The starting design is a 70-residue minibinder that lays two helices against its target, PTS glucose transporter subunit IIA from Erysipelotrichia.

Target sequence: MITSPLIGEYIEINTLNDHVFSQELLGKGIAILPSEGRVYAPFDGQVVMLFHTSHAIGLVSDENIELLIHIGIDTVNLDGKCFSPKVKTGDSFKKGDLLIEFDLQGISKAGYELFTPVIVTNSDLFDIEKISKKSQLTHDDVVFYLGKKEVN

Starting binder sequence: MTIEELVALARERRAARRRGEPVPPLSASMRLITVDGRPAAEVTLDGEVYVYPDPDAATVIVVLFLIEPQ

Predicted starting complex, target first:
Amino acid sequence: MITSPLIGEYIEINTLNDHVFSQELLGKGIAILPSEGRVYAPFDGQVVMLFHTSHAIGLVSDENIELLIHIGIDTVNLDGKCFSPKVKTGDSFKKGDLLIEFDLQGISKAGYELFTPVIVTNSDLFDIEKISKKSQLTHDDVVFYLGKKEVN
Amino acid sequence: MTIEELVALARERRAARRRGEPVPPLSASMRLITVDGRPAAEVTLDGEVYVYPDPDAATVIVVLFLIEPQ
Repeated sequence: MITSPLIGEYIEINTLNDHVFSQELLGKGIAILPSEGRVYAPFDGQVVMLFHTSHAIGLVSDENIELLIHIGIDTVNLDGKCFSPKVKTGDSFKKGDLLIEFDLQGISKAGYELFTPVIVTNSDLFDIEKISKKSQLTHDDVVFYLGKKEVN
Repeated sequence: MTIEELVALARERRAARRRGEPVPPLSASMRLITVDGRPAAEVTLDGEVYVYPDPDAATVIVVLFLIEPQ
């Protein structure tokens, strides 16, 4: 199970302004329109890669679920402005830990959309049993229910 | 190389790592550039230069999937 890493509104990922995200080329996902500038750990695991600009982070769970969280659209162009990481690549974390703080108003004022893809980048290894479409999410809400595929 | 081909390269390298297979070293880097007044990503793979008009996606693929910590 994967909880929502952000507090905000559920958004269908296929509505995003980015072809690679909206067509799920990197894996199955949702989007969240955040109401708070915080990213929380959705499971126990490790940071695979914190992007040098801190607008995106790759995680792996203790159960080998790989998750990408990309804060906003085109926000790599902020070059780290508005983002304050609380972790670094290789760090271990526990569910509910704060990973990144970001400045919602600053990102919006700079002209960027806040729609935030949350993508299971190895989703082809799992059966996605359910994706929760609850319209308002907290970081305690489960958004992905995953089963492992049988491998013989 | 298209963005779809870049994704395929990245996924193939990940799949090989999952199988425990050696993955050839790949020198990968990127920088943000402007093309015709629009943001883009310039990606260099083993000295070959590719330009992508979607800097978010290119950055994610390069940073997350192609650049590995030692």

On the binder's first helix, V7 rests on target L25, while R11 and R14 form salt bridges with target D124 and E66. The second helix covers target F21, L26 and F51, and its D56 hydrogen-bonds to target H70. All structures and binding effects here are computed, and would take experiments to confirm.

## Step 1: position 39

Changing P to R at position 39 leaves predicted affinity about the same. The arginine keeps this strand's contact with target N77 and adds a salt bridge to D79, while binder R18 pairs with target D124. The extra charge pairs bring no clear benefit, and the starting design remains the current lead.

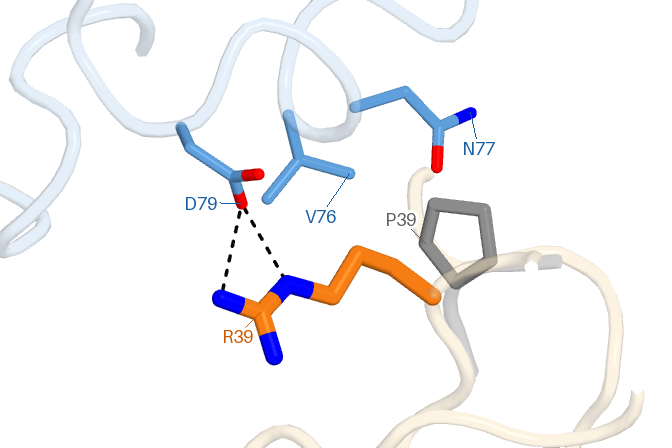
P to R at position 39 near target N77 and D79, with the old side chain gray, the new one orange and target residues blue. These views use one predicted model apiece and draw its polar contacts as dashes; only those that persist from model to model count as bonds in the text.

## Step 2: positions 3 and 14

With I to L at position 3 and R to Q at position 14, predicted binding is weaker, and the binder has no reliable placement. I3 only grazes target V20, whereas R14 forms a salt bridge with target E66. Losing that charge is a plausible cause, though the edits are not tested separately.

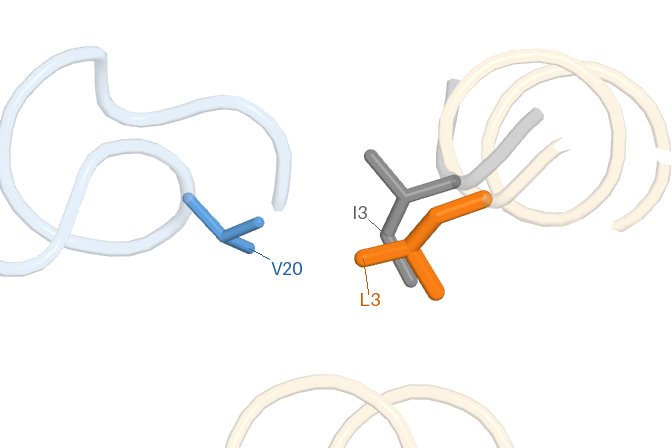
I to L at position 3, beside target V20.

## Step 3: positions 11 and 59

For R to Q at position 11 and T to E at position 59, the predicted effect is positive. Q11 trades the salt bridge with target D124 for a hydrogen bond to the L25 backbone. E59 still lies against target F51, and its longer side chain reaches H55 for a hydrogen bond. Either could explain the gain, and both carry forward in the current lead.

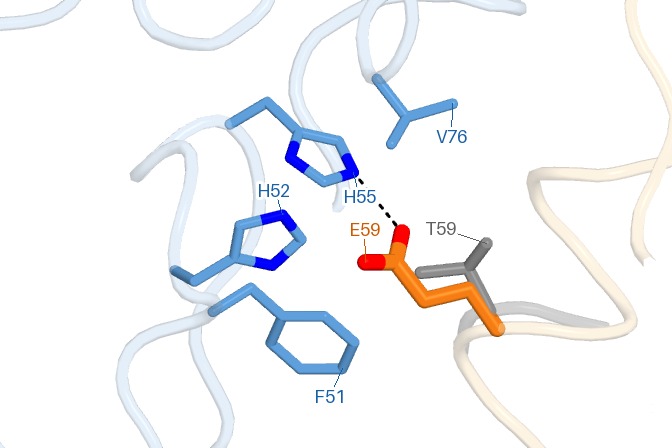
T to E at position 59, with target F51, H52, H55 and V76.

## Step 4: positions 60 and 65

Predicted affinity decreases sharply with V to S at position 60 and F to H at position 65. In the current lead, V60 nestles among target L26, F51 and L68, and F65 covers L26 and T121. Both replacements bring polar groups to a largely greasy surface, which may be why no convincing binding arrangement emerges.

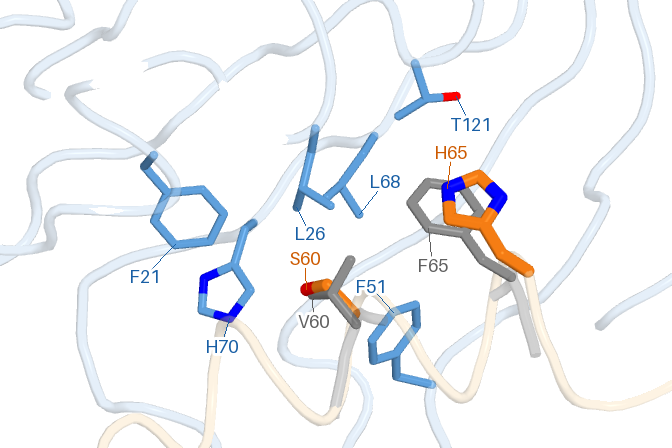
V to S at position 60 and F to H at position 65, near target L26, F51, L68 and T121.

## Step 5: positions 4 and 56

E to D at position 4 and D to E at position 56 make predicted binding much weaker, leaving the binder's position uncertain. In the current lead, E4 hydrogen-bonds to target H19, and D56 to target H70 and the D74 backbone. Both edits preserve charge, which suggests that side-chain length matters at one or both sites.

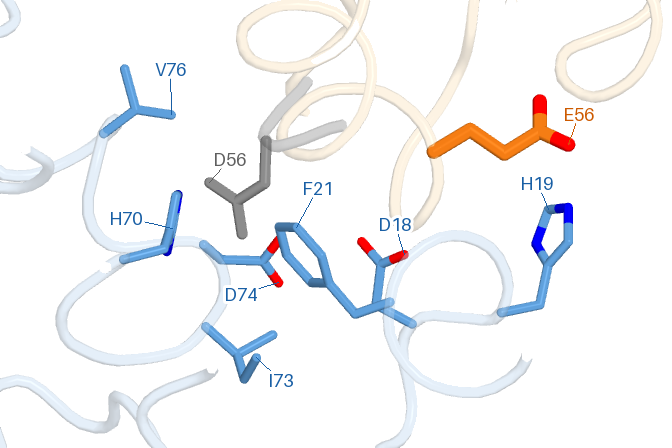
D to E at position 56, overlaid on the earlier pose near target F21, H70 and D74.

## Step 6: position 65

F to W at position 65 has a neutral predicted effect. Tryptophan lies against target L26 and T121, just as phenylalanine does. The site seems to have room for a larger ring without rewarding it, and F65 stays.

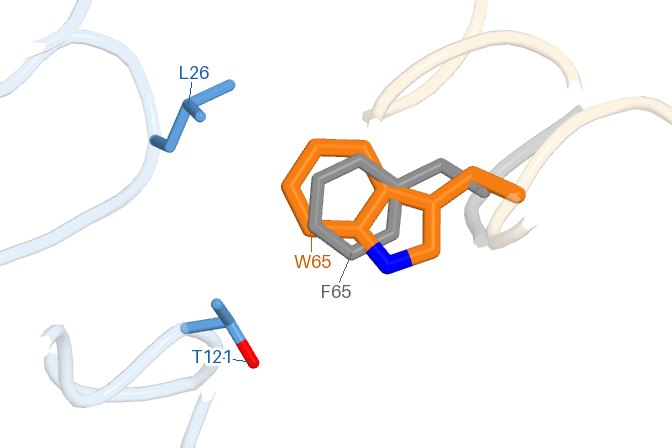
F to W at position 65, against target L26 and T121.

## Step 7: position 57

After A to L at position 57, predicted affinity is lower. Alanine touches target V20, while leucine also reaches D18 and F21, and binder D56 is no longer close to target D18. These contacts do not readily explain the loss, though the bulkier side chain may crowd its neighbors.

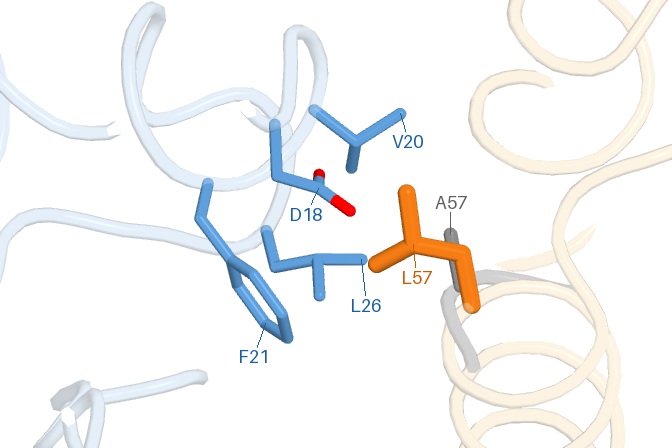
A to L at position 57, with target D18, V20 and F21.

## Step 8: position 4

Predicted binding is essentially unchanged by E to H at position 4. The hydrogen bond to target H19 gives way to contact with L25, so that bond appears replaceable. The current lead keeps E4.

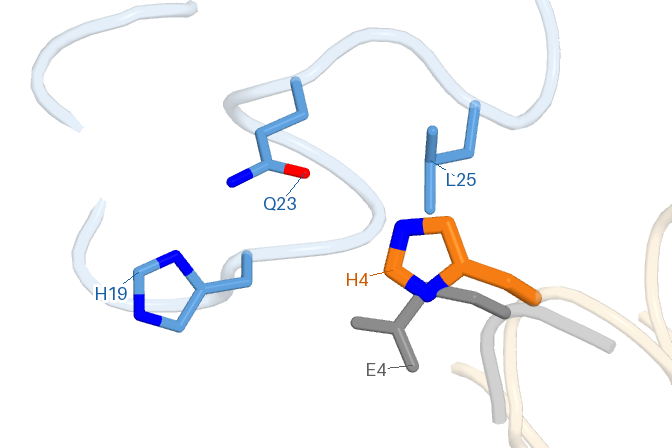
E to H at position 4, near target H19, Q23 and L25.

## Step 9: positions 11 and 65

Combining Q to Y at position 11 with F to W at position 65 has a negative predicted effect. Tyrosine loses the hydrogen bond to the target's L25 backbone and finds no lasting partner, and binder V7 loses touch with target L26. W65 keeps the phenylalanine's contacts and was neutral alone, making Y11 the likelier cause.

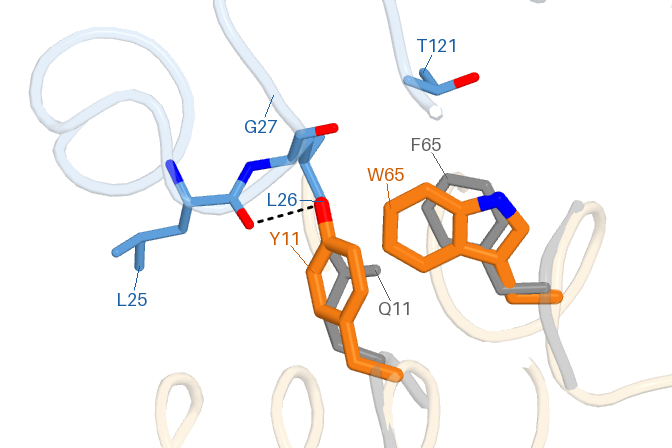
Q to Y at position 11 and F to W at position 65, near target L25, L26 and T121.

## Step 10: positions 56 and 65

With D to E at position 56 and F to I at position 65, predicted affinity is far lower, and the model cannot place the binder reliably. The edits lengthen the acid that bonds to target H70 and remove the ring over target L26 and T121. Both large losses involving E56 cast suspicion on it, but each includes a second edit.

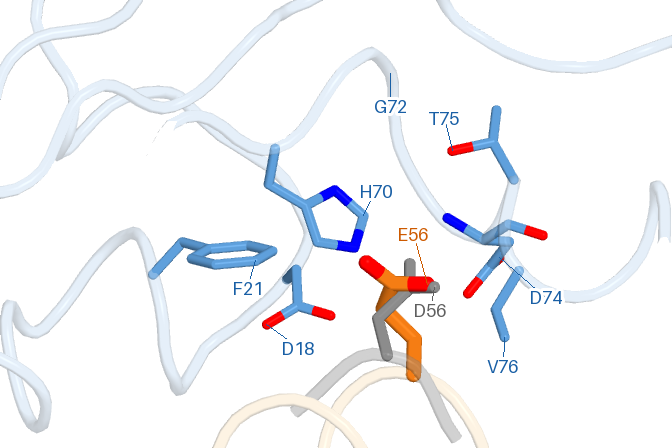
D to E at position 56, among target F21, H70 and D74.

## Step 11: positions 56 and 61

D to L at position 56 and I to M at position 61 decrease predicted affinity, again without a well-defined complex. Leucine removes a negative charge near target D18 and D74, but its side chain cannot hydrogen-bond to target H70. I61 only brushes target L26, so position 56 is the more natural suspect, though this pair cannot settle it.

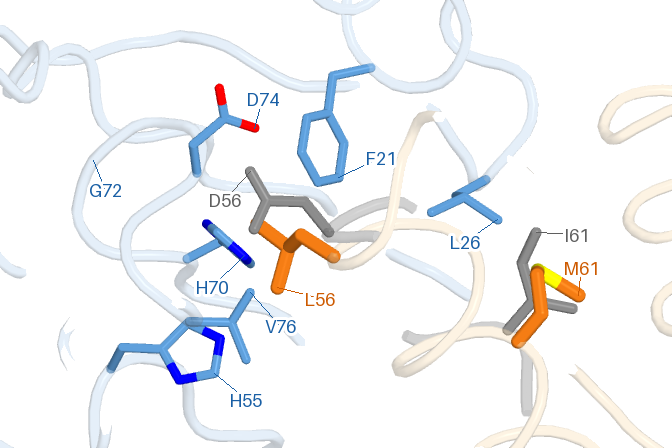
D to L at position 56 and I to M at position 61, overlaid on the earlier pose near target L26, H70 and D74.

## Step 12: position 63

V to S at position 63 leaves predicted affinity roughly level. Serine touches target M49 and F51 as valine does, suggesting that this part of the hydrophobic surface tolerates a small polar residue. V63 is retained.

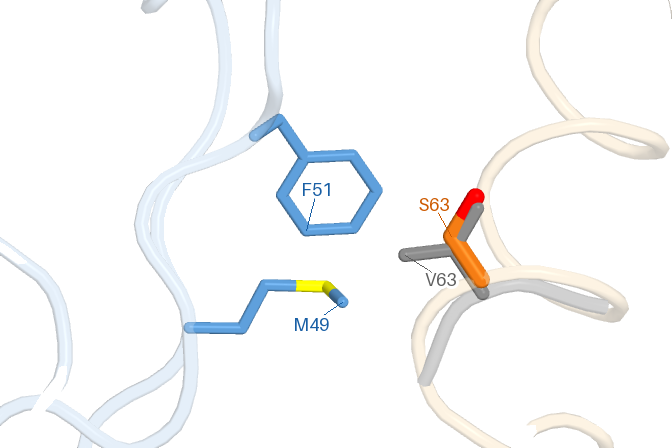
V to S at position 63, beside target M49 and F51.

## Step 13: position 60

For V to S at position 60, the predicted effect is strongly negative, with no dependable binding arrangement. Valine fits between target L26, F51 and L68, where serine would probably leave a gap and bury a hydroxyl. This edit alone is enough to account for the loss in step 4, so the effect of H65 remains unknown.

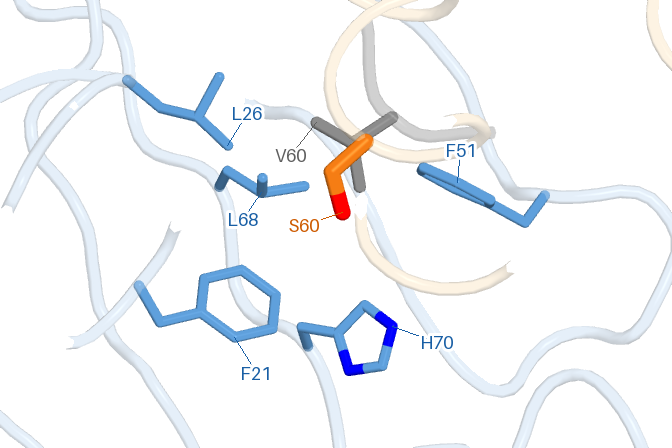
V to S at position 60, among target L26, F51 and L68.

## Step 14: position 55

Changing P to I at position 55 makes predicted binding much stronger. Proline touches target V76, while isoleucine spans both V76 and D74, probably covering this patch more fully. Elsewhere, binder L64 meets target G58, and binder D54 is no longer close to the like-charged target D18. I55 joins the current lead.

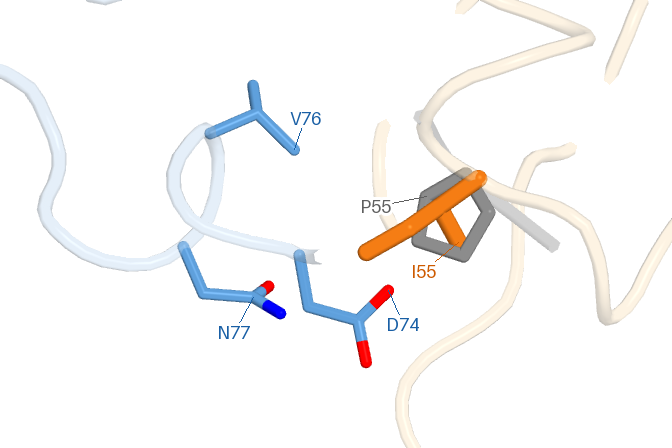
P to I at position 55, with target D74, V76 and N77.

## Step 15: position 56

Predicted affinity decreases steeply with D to Q at position 56. Glutamine keeps the bond to the target's D74 backbone and adds one to D18, but loses H70 and F21. The binder shifts: its E59 takes over the H70 bond, and its first helix loses contacts with target H19, V20 and L25. Aspartate's short reach and bond to H70 seem to outweigh the cost of its acidic neighbors.

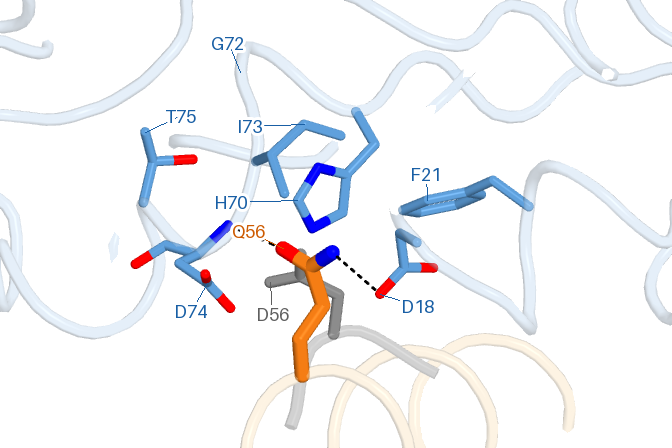
D to Q at position 56, near target D18, F21, H70 and D74.

## Step 16: position 55

With I to V at position 55, predicted affinity is lower. One carbon shorter, valine touches target V76 but misses D74, as proline did. Binder L64 also leaves target G58, and binder D54 is again near target D18. Isoleucine's extra reach appears to matter, and it stays.

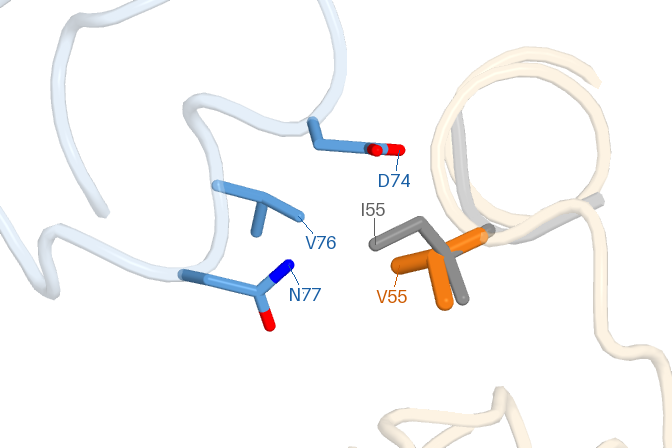
I to V at position 55, beside target D74 and V76.

## Step 17: positions 11 and 14

Q to P at position 11 and R to L at position 14 give much weaker predicted binding and no trustworthy placement. Proline cannot offer glutamine's hydrogen bond to the target's L25 backbone, and may kink the helix. Leucine cannot replace arginine's bonds to target E66 and the T121 backbone. Either could be responsible.

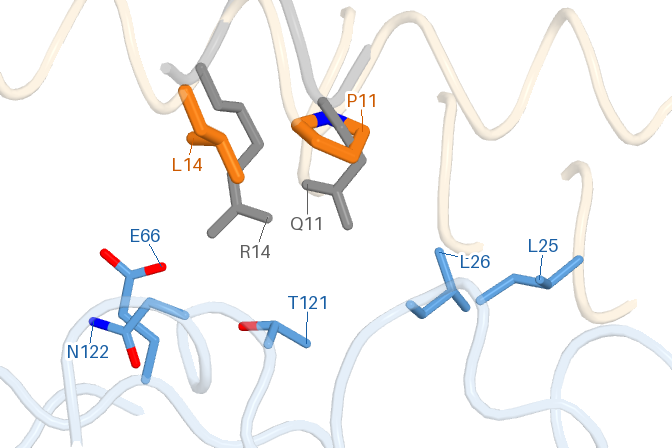
Q to P at position 11 and R to L at position 14, near target L25, E66 and T121.

## Step 18: position 54

D to N at position 54 increases predicted affinity. The aspartate only skims target H19 and V20, whereas asparagine rests against target D18 and hydrogen-bonds to it. A neutral donor plausibly suits this acidic neighbor better. Binder D56 also sits clear of target D18 and touches I73, although binder L64 loses target G58. The edit carries forward.

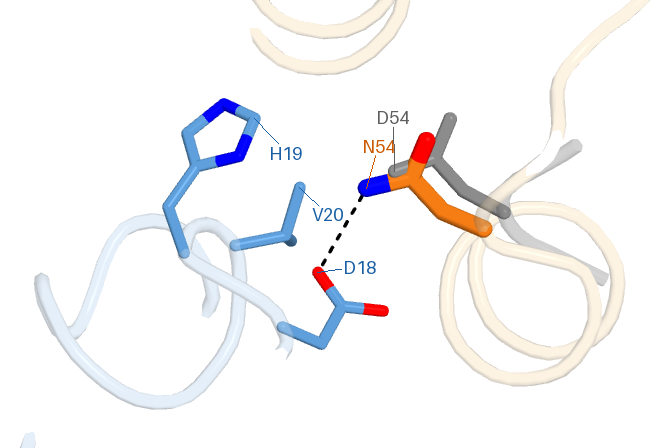
D to N at position 54, with target D18, H19 and V20.

## The final design

The best design overall comes from step 18 and carries Q11, N54, I55 and E59. Its interface is confidently modelled, and its predicted binding is much stronger than the starting design's.

Final binder sequence: MTIEELVALAQERRAARRRGEPVPPLSASMRLITVDGRPAAEVTLDGEVYVYPNIDAAEVIVVLFLIEPQ

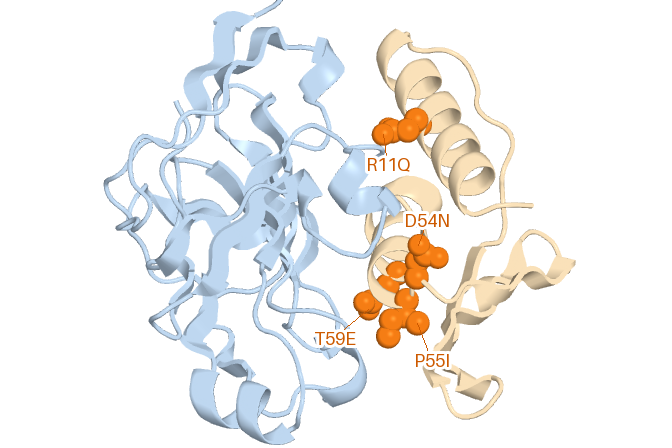
The final complex, with the target pale blue, the binder pale orange and side chains that differ from the start as orange spheres.

## What this target wants

The predictions favor an interface centered on the binder's second helix. It needs a hydrophobic side chain such as valine at position 60, between target L26, F51 and L68, and a short aspartate at 56, bonded to target H70 and the D74 backbone. Isoleucine at 55 covers target D74 and V76, and a neutral asparagine at 54 suits target D18. Alanine does better than leucine at 57, and either phenylalanine or tryptophan serves at 65.

Support comes from binder R14 paired with target E66, and from Q11 and E59 bonded to the target's L25 backbone and H55, though these are tested only in paired edits. Positions 4, 39 and 63 tolerate the replacements tried. The predictions argue against serine at 60, longer side chains at 56, valine or proline at 55, and tyrosine or proline at 11.